Student: The target is dynein light chain from Fonticula alba: MSYTSQQPPTVHVKNADMSDEFRAAACEVAIEAITSFKLEREIAAHIKKTFDQRYGKTWHCIVGKSFGSYVSHDSRHFIFMQIDRQNILLFKSG

The starting minibinder is: MIVIVEGYVIFAEEDELDGEKSYYLIVRTPKGELWHFFAPAPELKPGDRVRGTIFIIIYNPNDPDDADQDVIIEKLPPNQ

A model of the two together, with the target as the first chain:
């Protein structure tokens, strides 16, 4: 056994207006961010930057145990997901 | 920074992750804005009137994404 793998955490999509492709990408990137960073704001920054790079600006991401956000998103560009004990809001506006 | 949002709940879902109770809420303001909250809250249902107070802690003024939030949700009495 020459490598180590972690079992990926389960993603619970709580609310979404998003294509299957974007939803899968959002889950993938969120898992990567949670496994790579400790601070909620670092996790959010990674997800936002990755989505901006892949799909164009401007994405907004909030990670935390409590938050509030005005959401006026582009159609088909919104997801709220929960991974472990982290709540992640991701949407594109503009 | 403090942001105060008052409006009516149009969606409420209790969330019991790891034994902790919180709510996912969508609140409509009088101007028609939709605000999404995830926070500890009293029992809420669609039609309830609420105030959300968002405390925003900014760590780097040159990076607005470098911030944390804490949110208090209050159920307001019916205002007749």
């Amino acid at each position: 056994m020459s490598y180590t793998s972690q079992q990926p955490p389960t993603v619970h999509v709580k609310n979404a207006d998003m294509s299957d492709e974007f939803r899968a990408a959002a889950c993938e990137v969120a898992i990567e961010a949670i496994t790579s960073f400790k601070l909620e704001r670092e996790i959010a920054a990674h997800i936002k930057k990755t989505f901006d790079q892949r799909y164009g600006k401007t994405w907004h991401c909030i990670v935390g145990k409590s938050f509030g956000s005005y959401v006026s998103h582009d159609s088909r560009h919104f997801i709220f997901m929960q991974i472990d004990r982290q709540n992640i809001l991701l949407f594109k506006s503009g | 920074m403090i942001v105060i949002v008052e409006g009516y709940v149009i969606f409420a879902e209790e969330d019991e992750l790891d034994g902790e109770k919180s709510y996912y809420l969508i609140v409509r303001t009088p101007k028609g804005e939709l605000w999404h909250f995830f926070a500890p809250a009293p029992e809420l249902k669609p039609g309830d009137r609420v105030r959300g107070t968002i405390f925003i802690i900014i760590y780097n003024p040159n990076d607005p994404d470098d911030a944390d939030q804490d949110v208090i949700i209050e159920k307001l009495p019916p205002n007749q």

Tutor: Every structure and outcome here is a computed prediction, not a laboratory measurement.

Student: Would H36I, Y59S and V71W together make the binder better?

Tutor: Probably not; it looks far worse. In the starting design, binder His36 pairs its backbone with target Ser69 and rests against target Val71 and Phe78. Binder Tyr59 lies against target Arg41, and the binder's own Val71 against target Ser66 and Phe67. The variant has no reliably predicted placement, so I cannot single out a cause.

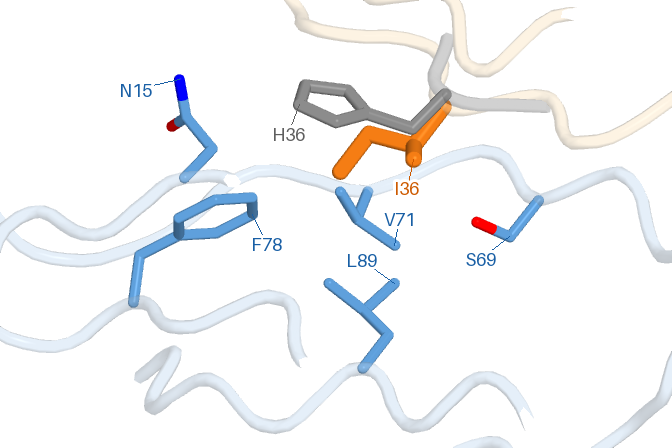
H36I near target Ser69, Val71 and Phe78, with the old side chain gray, the new one orange and target residues blue. Only one of the repeated predictions is pictured each time, with dashes for its possible hydrogen bonds; the discussion ignores those that don't recur across predictions.

Student: Good or bad for binding: F38V?

Tutor: Good, by prediction, and it becomes the current lead. On the binder's third strand, valine keeps phenylalanine's backbone hydrogen bond to target Phe67 and its packing against Phe67, Phe80 and Asn87. Binder Trp35 also gains contact with target Gly68. Perhaps the smaller, strand-favoring side chain lets the paired strands settle more comfortably.

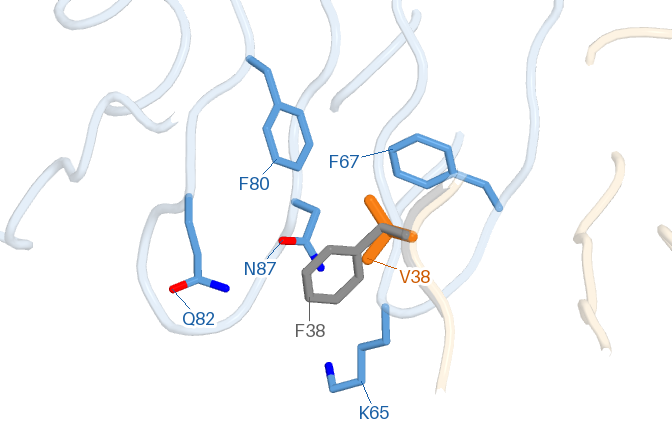
F38V beside target Phe67, Phe80 and Asn87.

Student: Is binding enhanced by the D18N, Y24T, L34M variant?

Tutor: No, it is predicted to be diminished. Binder Asn18 lacks the charge for aspartate's salt bridge to target Arg85. Thr24 loses tyrosine's hydrogen bond to target Asn15 and only grazes Phe80, while Met34 loses the backbone bond to target Val71. Any of these could contribute.

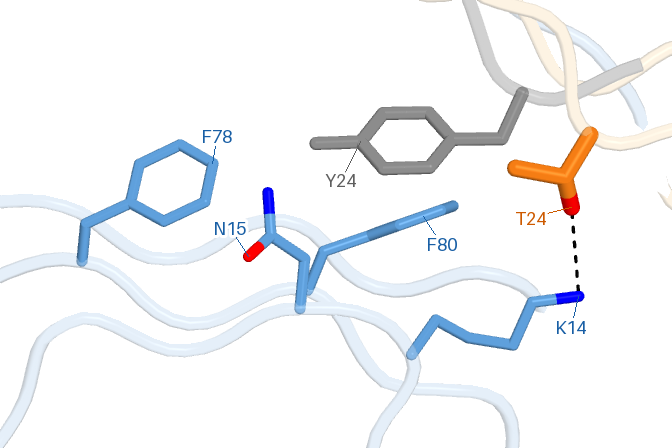
Y24T near target Lys14, Asn15 and Phe80.

Student: Would E33K improve the binder?

Tutor: Probably not; it looks unchanged. Glutamate and lysine both lie against target Tyr70, suggesting that in this design the side chain's hydrocarbon stem matters more than its charge.

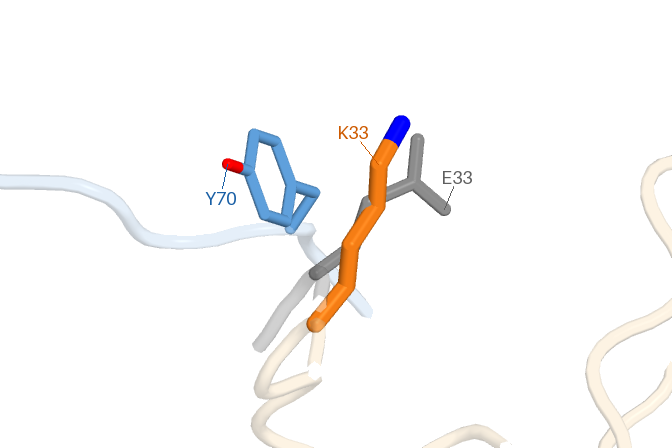
E33K beside target Tyr70.

Student: Good or bad for binding: D18S, F37Y and V38T?

Tutor: Bad, as modelled. Binder Ser18 gives up the salt bridge to target Arg85, while Tyr37 covers target Gly68 as phenylalanine did. Thr38 keeps valine's contacts and adds a hydrogen bond to target Asn87. The lost charge pair may outweigh that gain, but the changes are not separated.

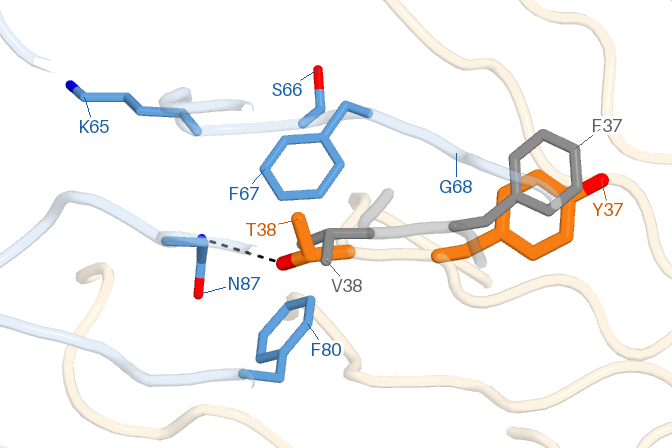
V38T and F37Y near target Phe67, Gly68, Phe80 and Asn87.

Student: Is binding enhanced by L34P with Q69T?

Tutor: No, the prediction is greatly diminished binding, with no dependable pose. In the current lead, binder Leu34 bonds backbone to backbone with target Val71, and binder Gln69 touches target Phe67 and hydrogen-bonds to the Gly68 backbone. A shorter threonine might not reach that far, though this pair cannot establish it.

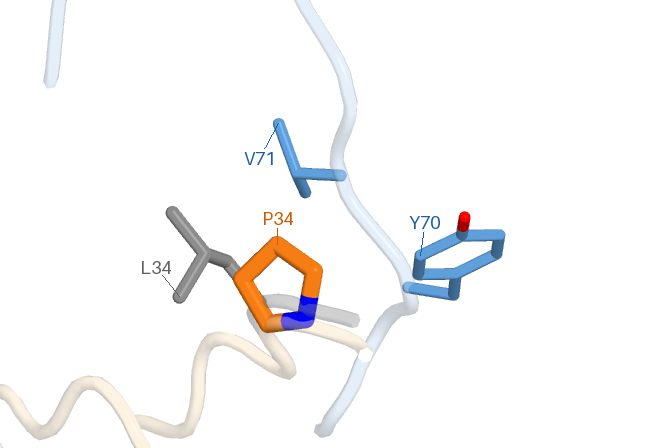
L34P beside target Tyr70 and Val71.

Student: Would A67F make the binder better?

Tutor: Probably not; it looks about the same. This position on the binder's fifth strand only brushes target Arg41 with either residue, so the added ring seems to find little to hold.

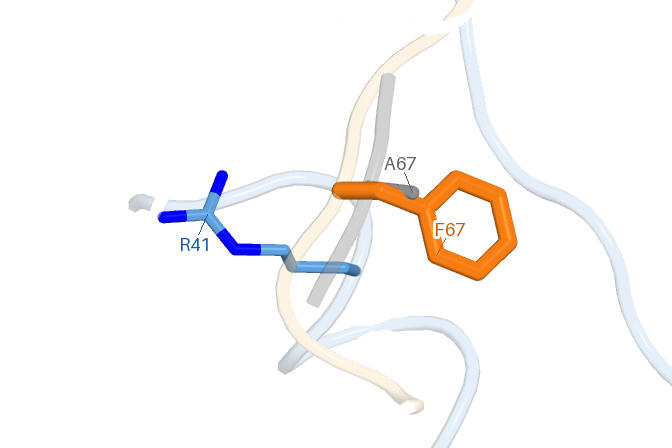
A67F near target Arg41.

Student: Good or bad for binding: V3E, D15S and A67F?

Tutor: Good, in the prediction, and all three enter the current lead. Binder Ser15 hydrogen-bonds to target Lys14, replacing aspartate's salt bridge there and its hydrogen bond to Gln82. Binder position 3 has no lasting target contact either way, and position 67 still just skims Arg41. Since A67F alone is neutral, the other changes are likelier contributors, but the contacts do not explain the gain.

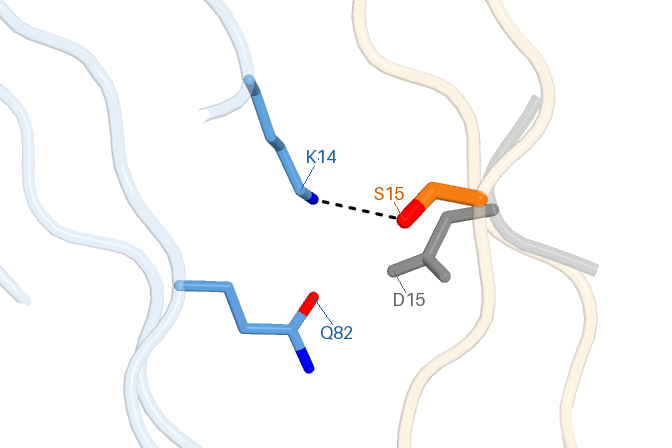
D15S near target Lys14 and Gln82.

Student: Does F37K with D65Q enhance binding?

Tutor: No, it is expected to weaken it sharply, and the binder cannot be placed with confidence. In the current lead, binder Phe37 covers target Gly68 and binder Asp65 rests against target Lys48. A charged lysine may be a poor cover for glycine's exposed backbone, and glutamine removes a negative charge near Lys48. Either could matter.

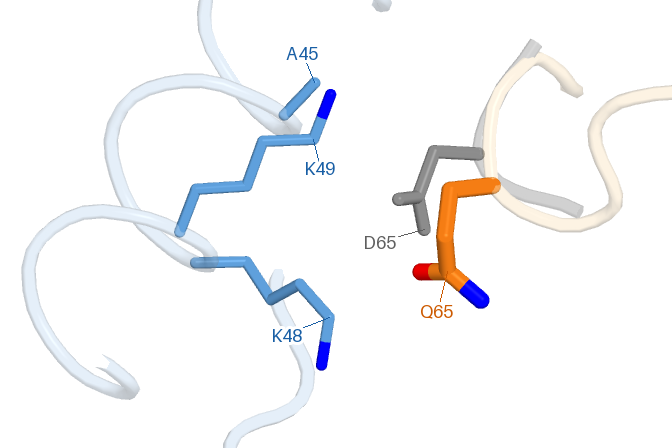
D65Q near target Ala45, Lys48 and Lys49, with the variant laid onto the earlier design's pose.

Student: Would Y24H make the binder better?

Tutor: Probably not; it looks far worse. Tyr24, on the binder's second strand, lies against target Lys14, Asn15 and Phe80 and hydrogen-bonds to Asn15. Histidine retains only Phe80, and binder Ser15 loses its bond to Lys14. This isolated change suggests that the site needs tyrosine's reach and hydroxyl, beyond just an aromatic ring.

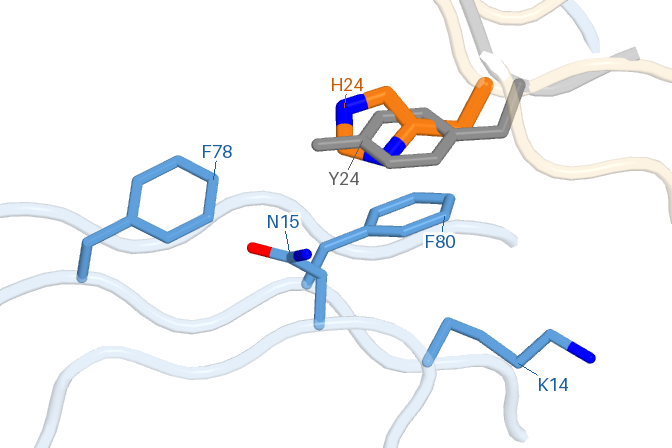
Y24H near target Lys14, Asn15 and Phe80.

Student: Good or bad for binding: Y24L, F67W and V71F?

Tutor: Very bad, as computed. Binder Leu24 touches only target Phe80, and Trp67 hardly meets Arg41. Binder Phe71 extends to target Gly68 but loses the backbone bond to Ser66, while binder Phe37 loses contact with Gly68. The loss at 24 echoes the histidine variant, though crowding at 71 may add to it.

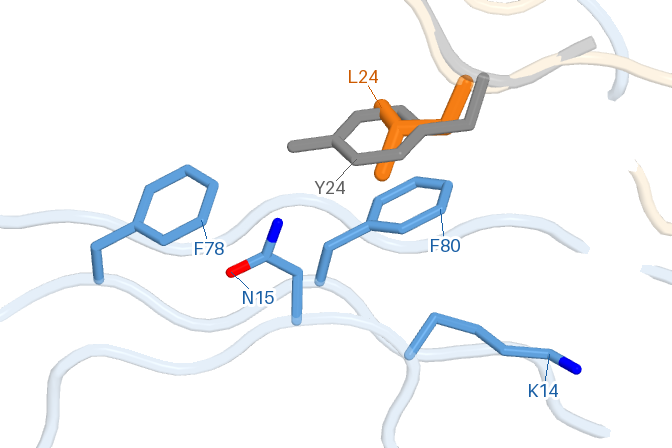
Y24L near target Lys14, Asn15 and Phe80.

Student: Is binding enhanced by the D18V variant?

Tutor: No, it is predicted to weaken. In the current lead, Asp18 sits in a binder loop and forms salt bridges with target Lys65 and Arg85. Valine forms neither and scarcely reaches Arg85. That positive patch appears to want an acidic partner, consistent with the earlier asparagine and serine variants.

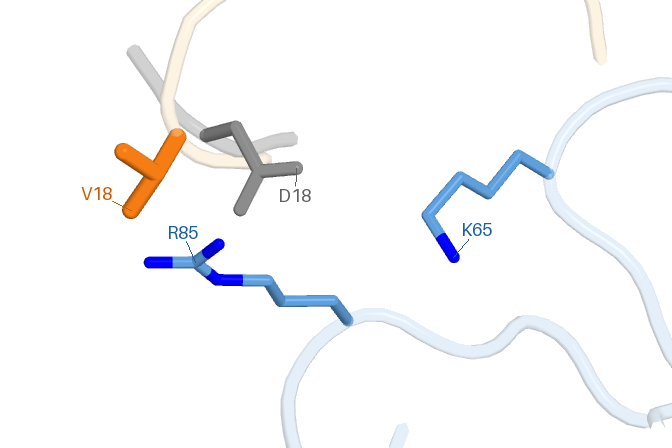
D18V near target Lys65 and Arg85.

Student: Would V38Q improve the binder?

Tutor: Probably not; it looks unchanged. Glutamine keeps the backbone bond to target Phe67 and gains a hydrogen bond to Lys14, but stops packing against Ser66 and Phe80. Binder Asp18 also loses its salt bridge to target Lys65. The gains and losses may cancel.

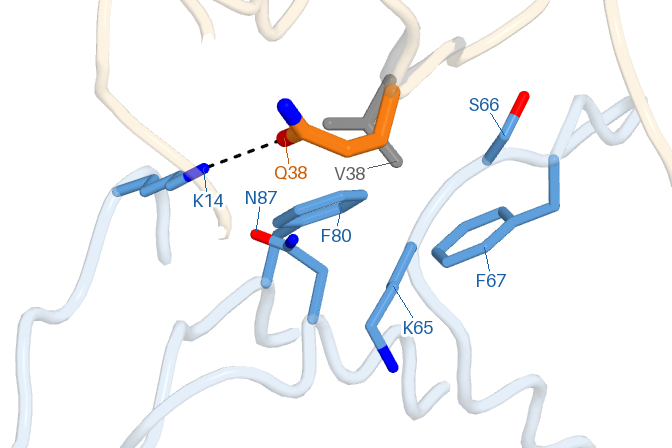
V38Q near target Lys14, Phe67, Phe80 and Asn87.

Student: Good or bad for binding: L34P with A39S?

Tutor: Good, according to the prediction, and this becomes the current lead. Binder Pro34 keeps the backbone bond to target Val71 and adds packing against Tyr70, while Ser39 only brushes target Lys65 and Ser66. Proline has no amide hydrogen, but its carbonyl can still accept a hydrogen bond. It may supply the gain, though it is not isolated here. Its tolerance also points to Q69T as the likelier trouble in the earlier pair.

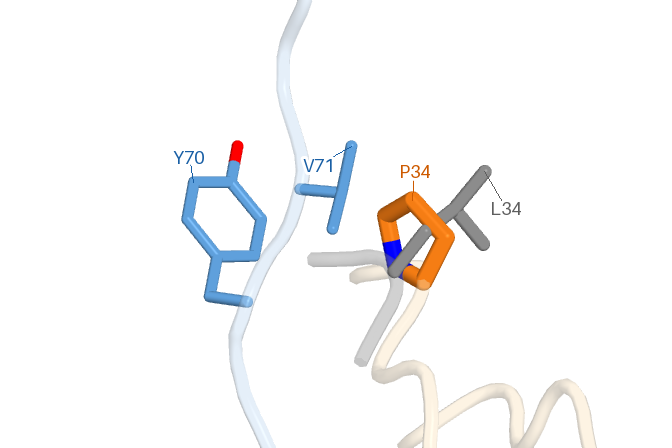
L34P next to target Tyr70 and Val71.

Student: Does P34E enhance binding?

Tutor: No, modelled binding is diminished. Glutamate preserves the backbone bond to target Val71 but loses contact with Tyr70. That supports a role for proline itself, perhaps through both ring packing and a stiffer backbone.

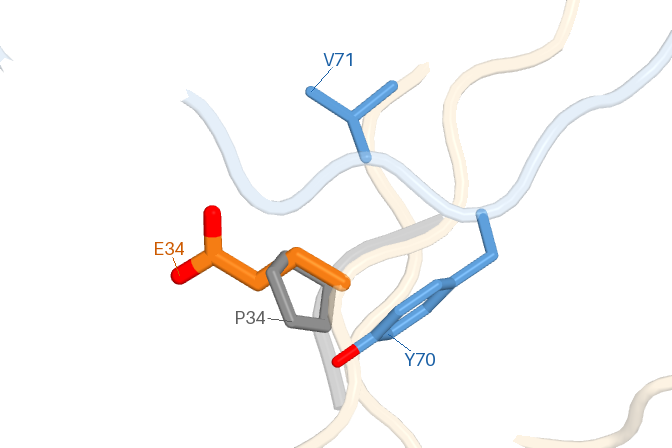
P34E beside target Tyr70 and Val71.

Student: Would Y24R with V38T make the binder better?

Tutor: Probably not; it looks much worse. Binder Arg24 touches target Asn15 and Phe80 but loses the Asn15 hydrogen bond and the Lys14 contact, and puts a positive charge near that lysine. Thr38 again bonds to target Asn87, while binder Pro34 loses its backbone bond to target Val71. Given Y24H, I suspect the missing tyrosine most.

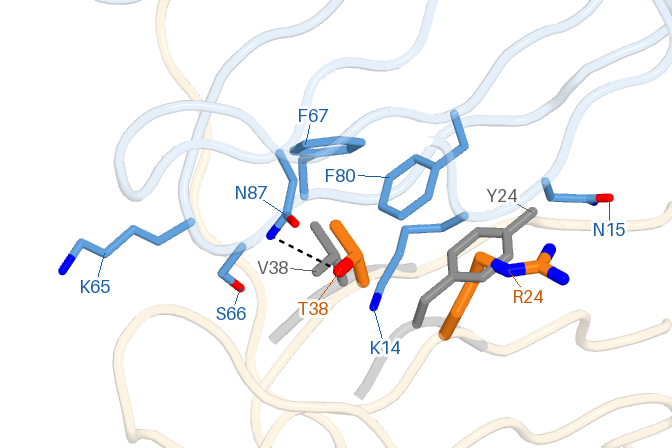
V38T and Y24R near target Lys14, Asn15, Phe67, Phe80 and Asn87.

Student: Good or bad for binding: E33K, now on this lead?

Tutor: Very bad, by prediction. Lysine still lies against target Tyr70, but neighboring binder Pro34 loses both its Tyr70 contact and its backbone bond to target Val71. Binder Ile54 also leaves target Gly68. The same change was neutral beside Leu34, so its effect seems to depend on context, possibly because proline leaves the strand less able to adjust.

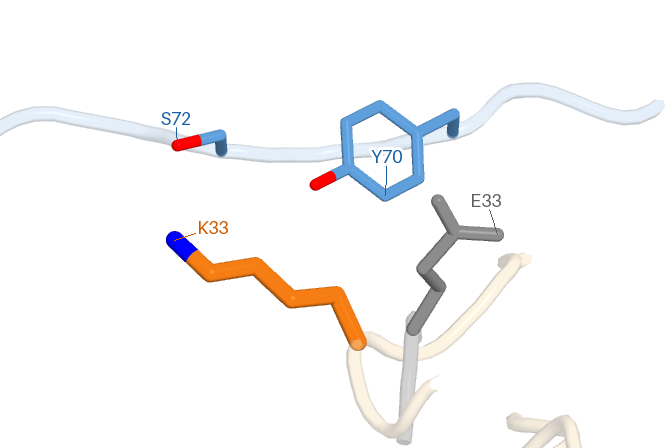
E33K near target Tyr70 and Ser72.

Student: Is binding enhanced by V38A with Y59L?

Tutor: No, it is predicted to fall steeply. Binder Ala38 keeps valine's partners, though with less bulk to fill the space. Leu59 loses tyrosine's contact with target Arg41, and binder Asp68 loses its salt bridge to that arginine. An aromatic face suits arginine's flat, charged end and may hold it in place, but alanine could share the blame.

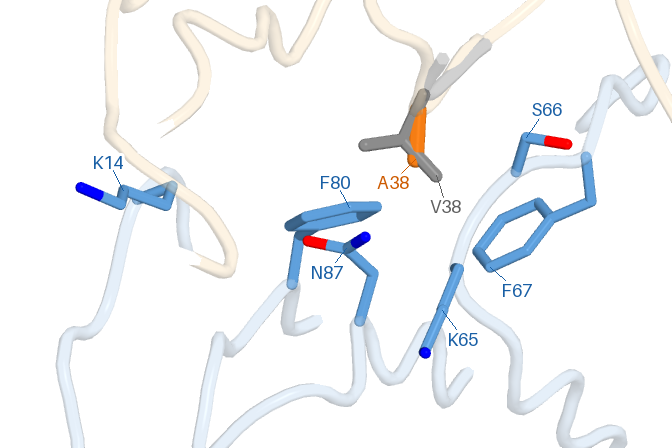
V38A near target Phe67, Phe80 and Asn87.

Student: Would W35H make the binder better?

Tutor: Probably not; it looks worse. Binder Trp35 spans target Ser69 and Tyr70, whereas histidine touches only Tyr70. The smaller ring seems to cover too little of the target strand.

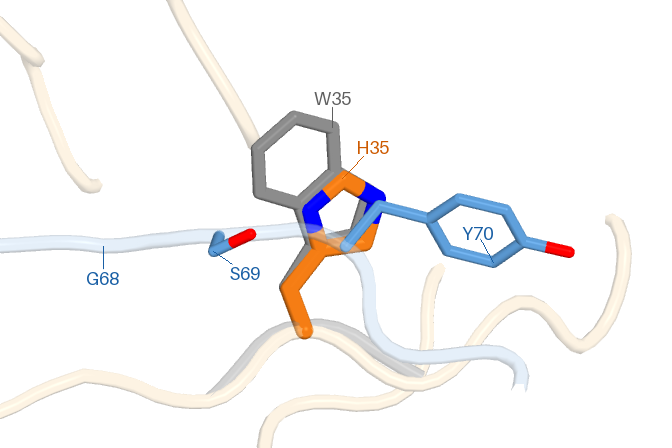
W35H near target Gly68, Ser69 and Tyr70.

Student: Which design comes out best overall?

Tutor: The one carrying V3E, D15S, L34P, F38V, A39S and A67F. It is predicted to bind far better than the start, with a confidently modelled interface.

Its sequence is: MIEIVEGYVIFAEESELDGEKSYYLIVRTPKGEPWHFVSPAPELKPGDRVRGTIFIIIYNPNDPDDFDQDVIIEKLPPNQ

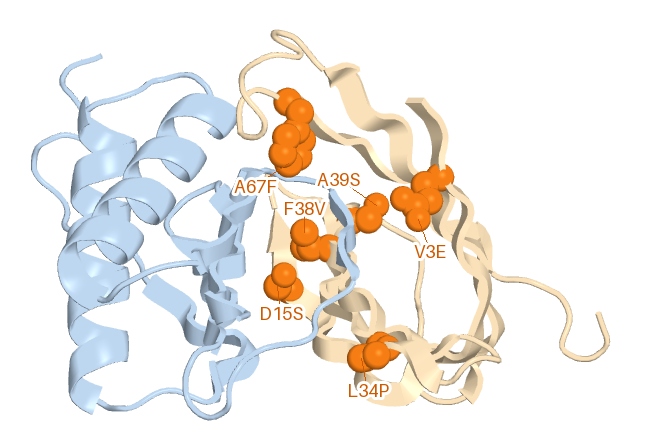
The final complex, with the target pale blue, the binder pale orange and side chains that differ from the start as orange spheres.

Student: What does this target want from a binder?

Tutor: The predictions favor a strand whose positions 34, 36 and 38 pair with the backbone of target Val71, Ser69 and Phe67. Along it, they prefer proline at 34 with glutamate kept at 33, a broad tryptophan at 35, and valine or glutamine over phenylalanine at 38. Beside it, they favor Tyr24 against target Lys14, Asn15 and Phe80, and an acidic residue at 18 facing target Lys65 and Arg85.

The evidence for keeping binder His36, Phe37, Tyr59, Gln69 and Val71 is weaker, since they change only in combinations. Binder Asp66 and Asp68 pair with target Arg41 but are never varied.

The predictions argue against replacing Tyr24, shrinking Trp35, neutralizing Asp18 or putting lysine before Pro34. Extra bulk at binder position 67 offers little by itself, and an added hydrogen bond may not repay contacts lost elsewhere.